# Mutational analysis of a minibinder against an L,D-transpeptidase domain

The target was a bacterial protein containing an L,D-transpeptidase catalytic domain. Its binding site consisted mostly of loops, including the stretch from T117 to H129, together with strand residues Y97 to L99 and N133 and helical residues L136, P137 and E140.

Target sequence: MDALAYINNILNQDDIYAGQVLVIPPLDLVVPTPDPDKVVNKLILVVLDEQKVYVYGNGELLKEFVVSSGTSKHPTVTGTYQIYVKLEWTTMSGPGYYLENVPHTMYFFKGYGLHGTYWHNNFGTPMSHGCVNLSLPDAETLYDWAEVGTTVRIVQSRDDL

Starting binder, 81 residues in four helices: NNYEFFLNIIKYGTPDEKRDAKLLLKATREIDKEFDEVKDKISDEEMEEMEEKAMKRIQKLMKENGIKMPASLSYYLQQLR

Backbone model:
């Protein structure tokens, strides 16, 4: 179930009543005063031909990670997305795979996400079914920093920036 | 990388955690050797199949030995931050 379907599922509960508003964004109605020292412009840049993720805060490069993205058969989809759900643990499944207890998952588009990878250490080579595979420690570092709404921009090459 | 993560558990973990990390480190090194031997020689479909086999191999190892994924990875990495 993608995040959009999950949210719609909550909104379609049998609690609908005329004049009653159950809005996921009531969180938007109560916005904390921004901390001026807090990073508010967060960007995760994925550069596929480098197999790297670059982490920017307020335009400043904070970290970079070596990753493994999708093969040419199941490529990681270029574009600009936002993280829509974060899960400390998830089960991932699709054609040809079923993975339990995948850690630190950040979905950004349909079933595509960035996540920890406990089954190999061969980062730097495209080998996934479309997700961005990070090492266990790198995934935890990114997960603890990223928020729902953090921009994920995926480009094939730096030349596309 | 995952090797450094497992090595830190081997250094600082409980006896059960050290045992589990040694098993995972050994298995992932074997898997990565297989990838290194062929990675420039095989198709993308074959690469995906090797990843699928690696996933199943590690999950089987964990189930057969009662290995639990760490509840928090940051416990072992706090010294590195």
């Amino acid at each position: 179930m993608d995040a959009l379907a999950y949210i719609n599922n909550i909104l379609n509960q049998d609690d609908i009543y005329a004049g009653q508003v159950l809005v996921i964004p009531p969180l938007d109605l109560v916005v904390p005063t921004p901390d001026p020292d807090k990073v508010v412009n967060k960007l995760i840049l994925v550069v596929l031909d480098e197999q790297k993720v670059y982490v920017y805060g307020n335009g400043e490069l904070l970290k970079e990670f070596v990753v493994s993205s999708g093969t040419s058969k199941h490529p990681t989809v270029t574009g600009t997305y936002q993280i829509y759900v974060k899960l400390e643990w998830t089960t991932m499944s699709g054609p040809g795979y079923y993975l339990e207890n995948v850690p630190h998952t950040m979905y950004f588009f349909k079933g595509y996400g960035l996540h920890g990878t406990y089954w190999h250490n061969n980062f730097g080579t495209p080998m996934s079914h479309g997700c961005v595979n990070l090492s266990l420690p790198d995934a935890e570092t990114l997960y603890d920093w990223a928020e729902v709404g953090t921009t994920v921009r995926i480009v094939q090459s730096r030349d596309d920036l | 990388n995952n090797y450094e993560f497992f090595l830190n558990i081997i250094k600082y973990g409980t006896p059960d955690e050290k045992r589990d990390a040694k098993l995972l480190l050994k298995a992932t090194r074997e898997i990565d050797k297989e990838f290194d031997e062929v990675k420039d020689k095989i198709s993308d479909e074959e690469m995906e199949e090797m990843e699928e086999k690696a996933m199943k191999r590690i999950q089987k190892l964990m189930k057969e030995n009662g290995i639990k994924m760490p509840a928090s990875l940051s416990y072992y990495l706090q010294q590195l931050r």

All structures and effects came from computational prediction, not from measurement. Each round was compared with the reference, meaning the best design up to that point. Below, residues belong to the binder unless assigned to the target.

## Round 1: N2->Y and E52->N

N2, in helix 1, hydrogen-bonded to the target backbone at T117, H120 and L136; E52, in helix 3, contacted target G96 and H129. Scoring the pair suggested much poorer binding. No reliable complex emerged, so neither mutation could be singled out, although tyrosine seemed ill-suited to replace a small, multiply bonded amide.

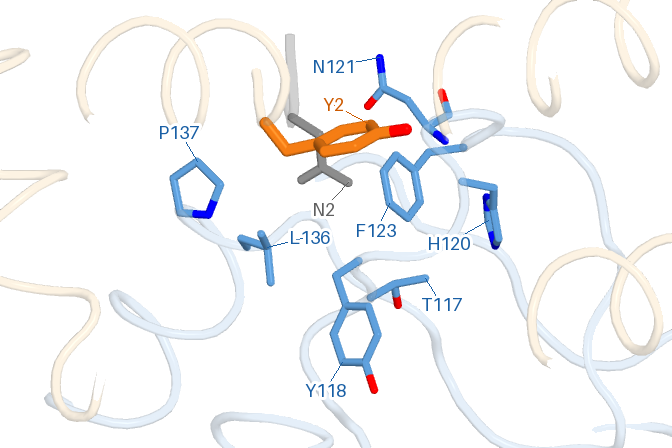
N2->Y near target T117, H120 and L136, with the old side chain gray, the new one orange and target residues blue. These views use one predicted model apiece and draw its polar contacts as dashes; the text follows the consensus of the predictions, so the two can differ.

## Round 2: T28->N and D32->S

In helix 2, T28 grazed target Y118 and D32 bonded to the backbone of target N121. With both mutations, the binder was predicted to bind better and became the reference. N28 bonded to the backbone of target Y118, while S32 kept the old bond and, along with D36, engaged target N122. The added hydrogen bonds plausibly explained the joint gain.

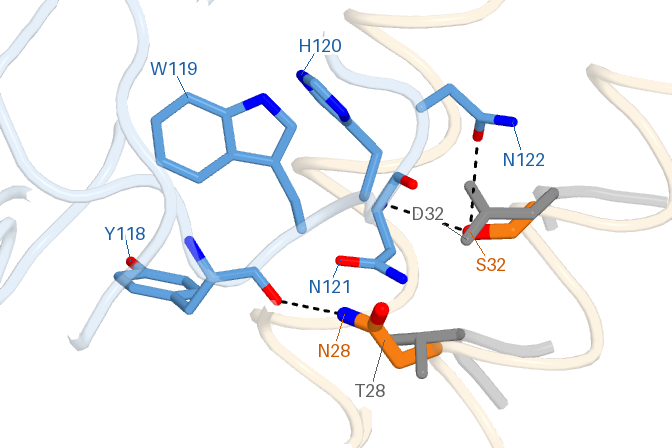
T28->N and D32->S beside target Y118, N121 and N122.

## Round 3: E51->W

E51, in helix 3, hydrogen-bonded to target W119 and N133. Replacing it lowered predicted affinity sharply. Tryptophan lay against target Y97, W119 and M127 but made neither bond, suggesting that packing could not replace the carboxylate's polar contacts.

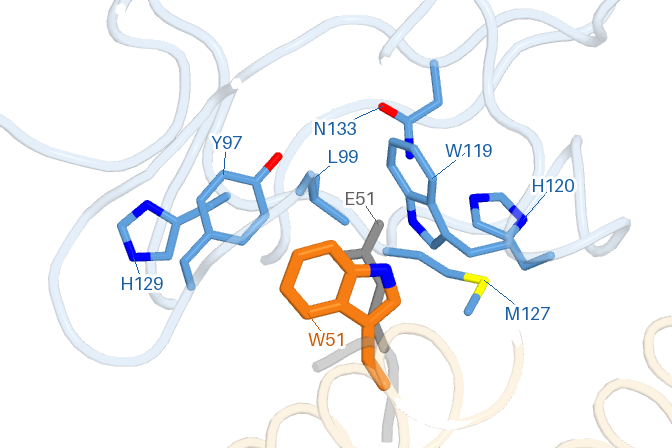
E51->W among target Y97, W119, M127 and N133.

## Round 4: N1->D and Q59->L

The terminal N1 lightly touched target N121, S135 and P137; Q59, in helix 3, bonded to the backbone of target Y98. Scoring suggested poorer binding. D1 rested on target N121, whereas leucine, lacking a polar group, only brushed target Y98. The lost bond or the added negative charge could have been responsible.

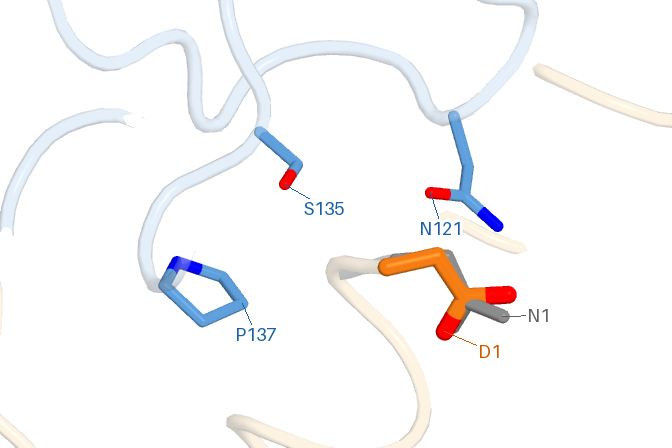
N1->D near target N121, S135 and P137.

## Round 5: K56->E

K56, in helix 3, barely reached target G96. The mutant was predicted to bind about as well as before and was not retained. E56 had no persistent target contact, so this peripheral position apparently tolerated charge reversal.

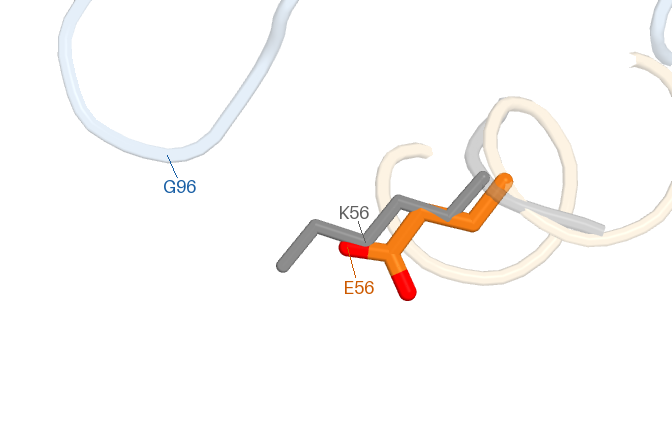
K56->E near target G96.

## Round 6: N28->F

N28 hydrogen-bonded to the backbone of target Y118. With phenylalanine there, computed affinity fell steeply. The ring met target W119, H120 and N121 but could not form that bond, and N2 lost some packing, suggesting that bulk also disturbed neighboring contacts.

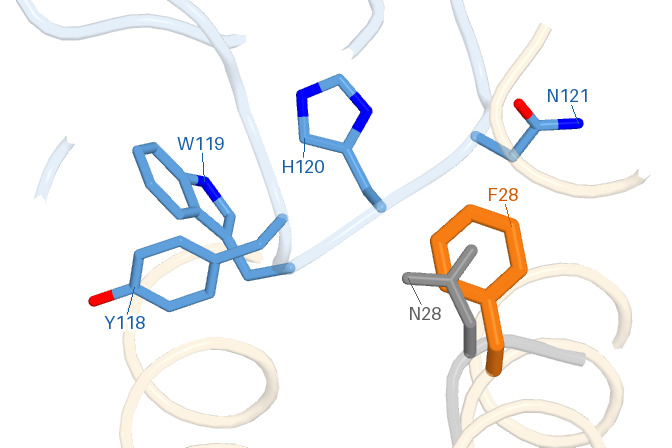
N28->F beside target Y118, W119, H120 and N121.

## Round 7: N2->H and E48->D

N2 held its backbone bonds, and E48, in helix 3, bonded to target T71 and H74. Scoring this pair suggested far poorer binding. The complex could not be modelled with confidence; either the ring at position 2 or the shorter acid at 48 may have spoiled the hydrogen-bond geometry.

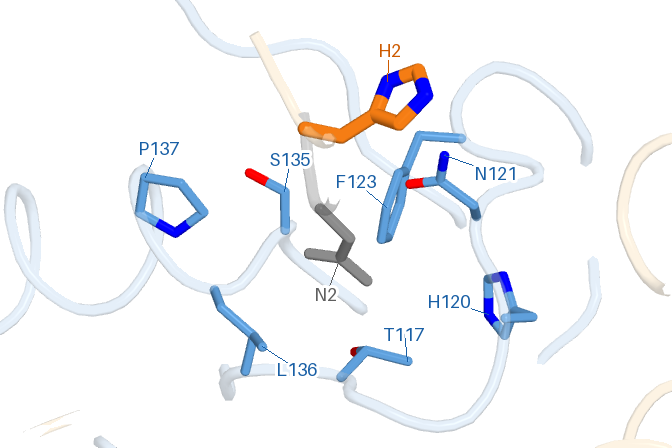
N2->H near target T117, H120, N121 and L136.

## Round 8: N28->G and S72->Y

N28 bonded to the backbone of target Y118, and the binder's loop residue S72 to target E140. The double mutant was predicted to bind much worse. Neither replacement kept a stable contact, and S74 lost its backbone bond to target E140. Polar losses at both sites probably contributed, and glycine may have loosened helix 2.

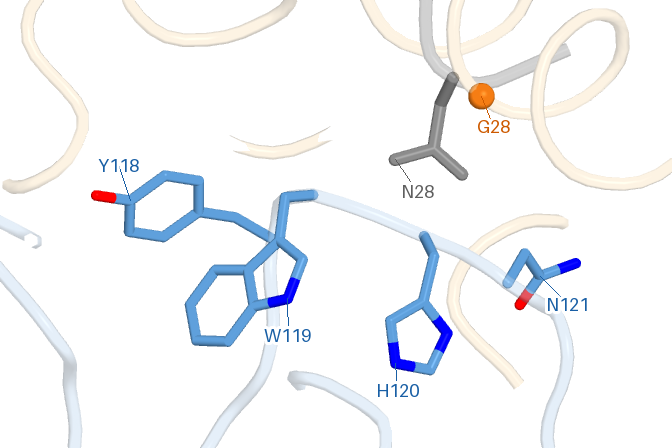
N28->G beside target Y118, W119, H120 and N121.

## Round 9: N2->Q and N28->Y

Both asparagines hydrogen-bonded to the target backbone. Relative to the reference, predicted affinity was greatly lowered. Q2 and Y28 preserved most of these bonds, but those from position 2 to target N121 and from D36 to target N122 disappeared. The larger side chains may have displaced this loop's partners.

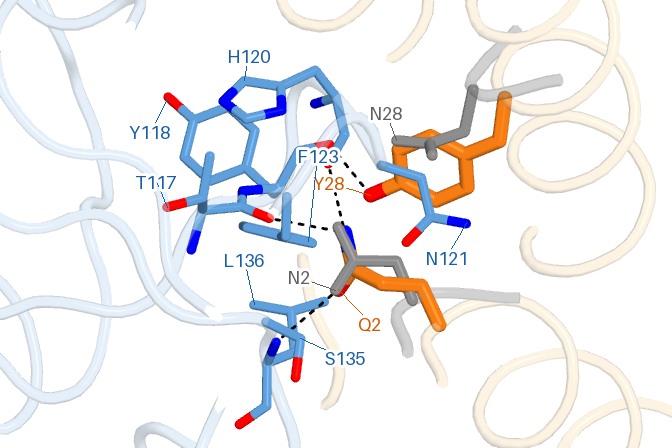
N2->Q and N28->Y near target T117, Y118, H120 and N121.

## Round 10: I58->T and M62->I

In helix 3, both residues packed against target Y118, and I58 also against target W119. Scoring suggested better binding, and this design became the reference. The replacements kept those partners, while N28 gained a bond to the backbone of target H120. The more compact side chains may together have allowed closer seating.

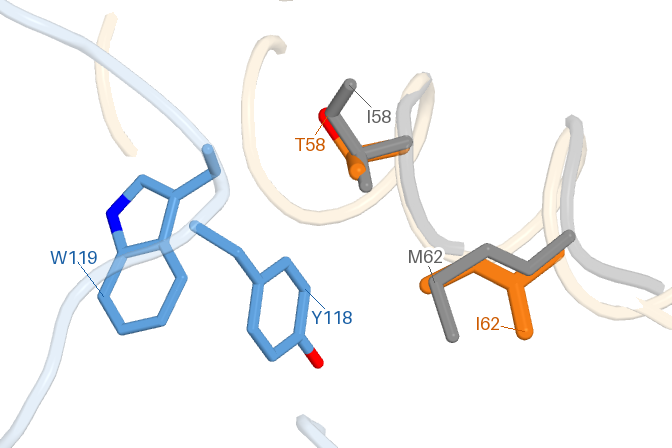
I58->T and M62->I against target Y118 and W119.

## Round 11: E52->Q and M55->I

E52 bonded to target H129, and M55, also in helix 3, lay against target Y97, L99 and W119. Modelled binding stayed about the same, and the reference stood. Q52 lost the bond but touched target Y97 and H129, while I55 still covered target L99 and W119. The bond appeared dispensable.

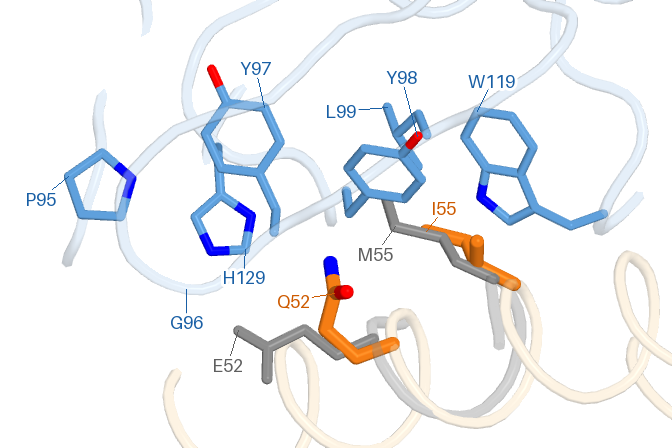
E52->Q and M55->I near target Y97, L99, W119 and H129.

## Round 12: E51->R

E51 bonded to target W119 and N133 and packed on target M127. Arginine lowered predicted affinity markedly. It bonded instead to the backbone of target M127, and E48 and E52 lost contact with target H129. As with tryptophan, a larger residue apparently could not replace glutamate as a hydrogen-bond acceptor.

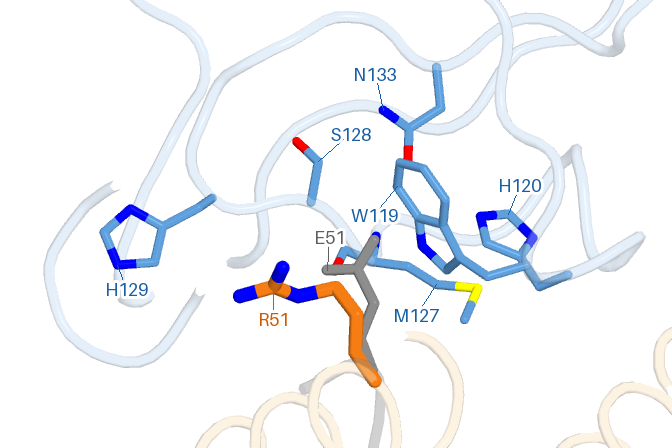
E51->R among target W119, M127, H129 and N133.

## Round 13: D44->S

D44, in helix 3, touched target T71 and bonded to target S72. Scoring suggested essentially unchanged binding, and the mutation was not kept. Serine maintained the bonds and M47 took over the packing, so the charge seemed unnecessary.

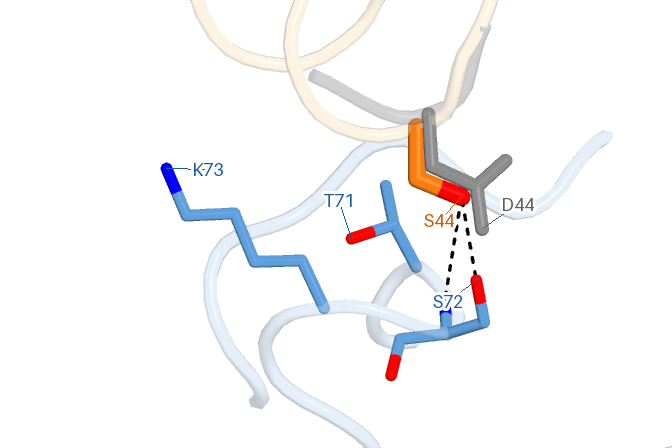
D44->S beside target T71, S72 and K73.

## Round 14: P70->K

P70, in the loop before helix 4, skimmed target W89. The mutant was predicted to bind better and became the reference. Lysine also barely met target W89, so local contacts did not explain the gain. Removing proline may have let the binder resettle: F35 reached target H120 and E51 regained packing on target W119, while E52 left target H129.

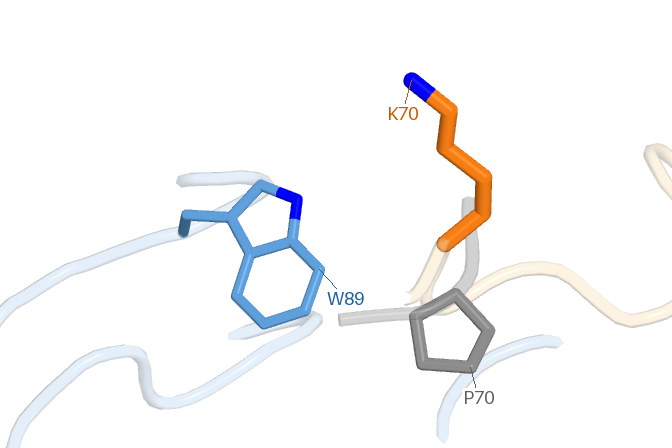
P70->K near target W89.

## Round 15: S32->D and K56->R

S32 bonded to target N121 and N122; K56 had no lasting contact. Computed affinity dropped substantially. D32 bonded to the backbone of both asparagines and R56 grazed target G96, but N28 and F35 lost contacts with target H120. Aspartate may have fitted this loop less well, although its effect was not isolated.

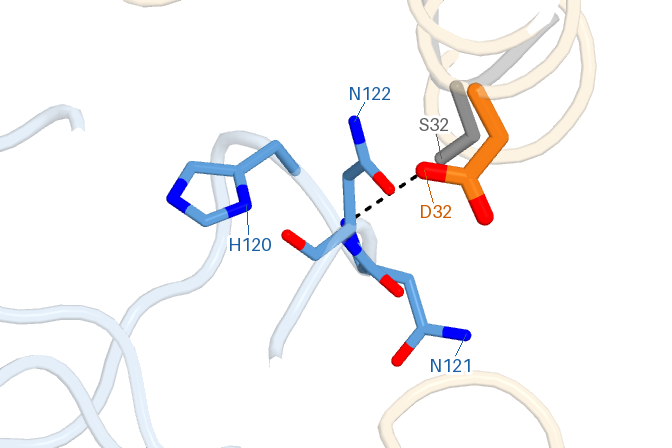
S32->D beside target H120, N121 and N122.

## Round 16: S32->D and M47->K

S32 engaged the same asparagines, and M47, in helix 3, packed on target M127. Scoring suggested poorer binding. D32 bonded only to target N121, K47 shifted to target T125, and N28 again lost its bond to target H120. That recurrence implicated aspartate, though replacing a hydrophobic contact may also have mattered.

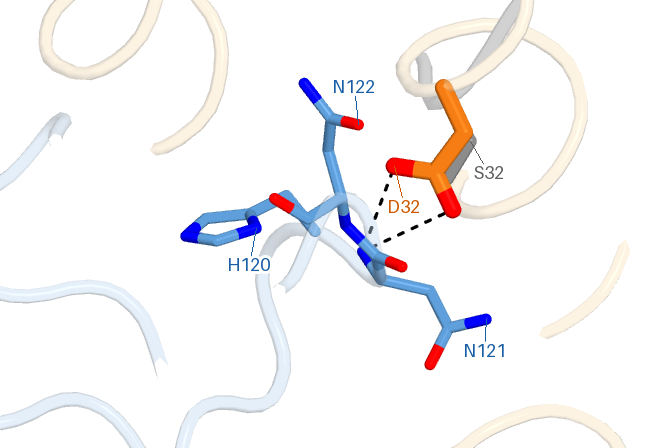
S32->D near target H120, N121 and N122.

## Final design and target preferences

The best design, from round 14, carried T28->N, D32->S, I58->T, M62->I and P70->K. Its interface was confidently modelled, and its predicted binding was far better than that of the starting binder.

Final sequence: NNYEFFLNIIKYGTPDEKRDAKLLLKANREISKEFDEVKDKISDEEMEEMEEKAMKRTQKLIKENGIKMKASLSYYLQQLR

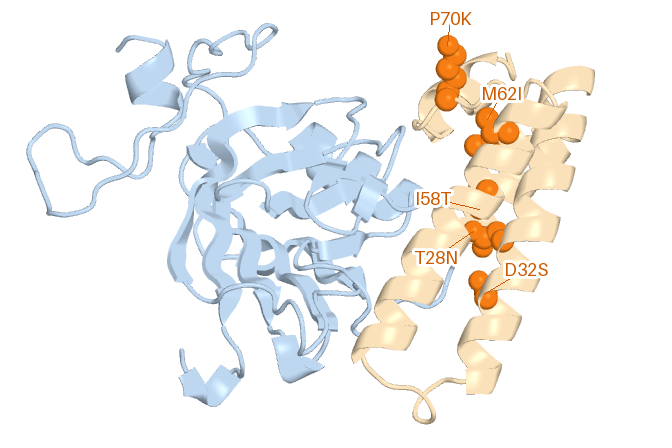
The final complex, with the target pale blue, the binder pale orange and side chains differing from the start as orange spheres.

The predictions favored small polar residues along the target's T117 to N122 loop: asparagine at 2 and 28 and serine at 32. They also favored glutamate at 51, facing target W119 and N133, the compact T58 and I62 pair near target Y118, and lysine over proline at 70. E48, Q59 and S72 supplied further hydrogen bonds, though each was changed only alongside another residue. F5, F6 and M55 provided hydrophobic packing, and positions 44, 52, 55 and 56 accepted some variation.

The models disfavored phenylalanine at 28 and tryptophan or arginine at 51 and, on paired evidence, larger residues at 2, glycine or tyrosine at 28 and aspartate at 32. Adding bulk at the expense of well-placed hydrogen bonds was consistently predicted to weaken binding.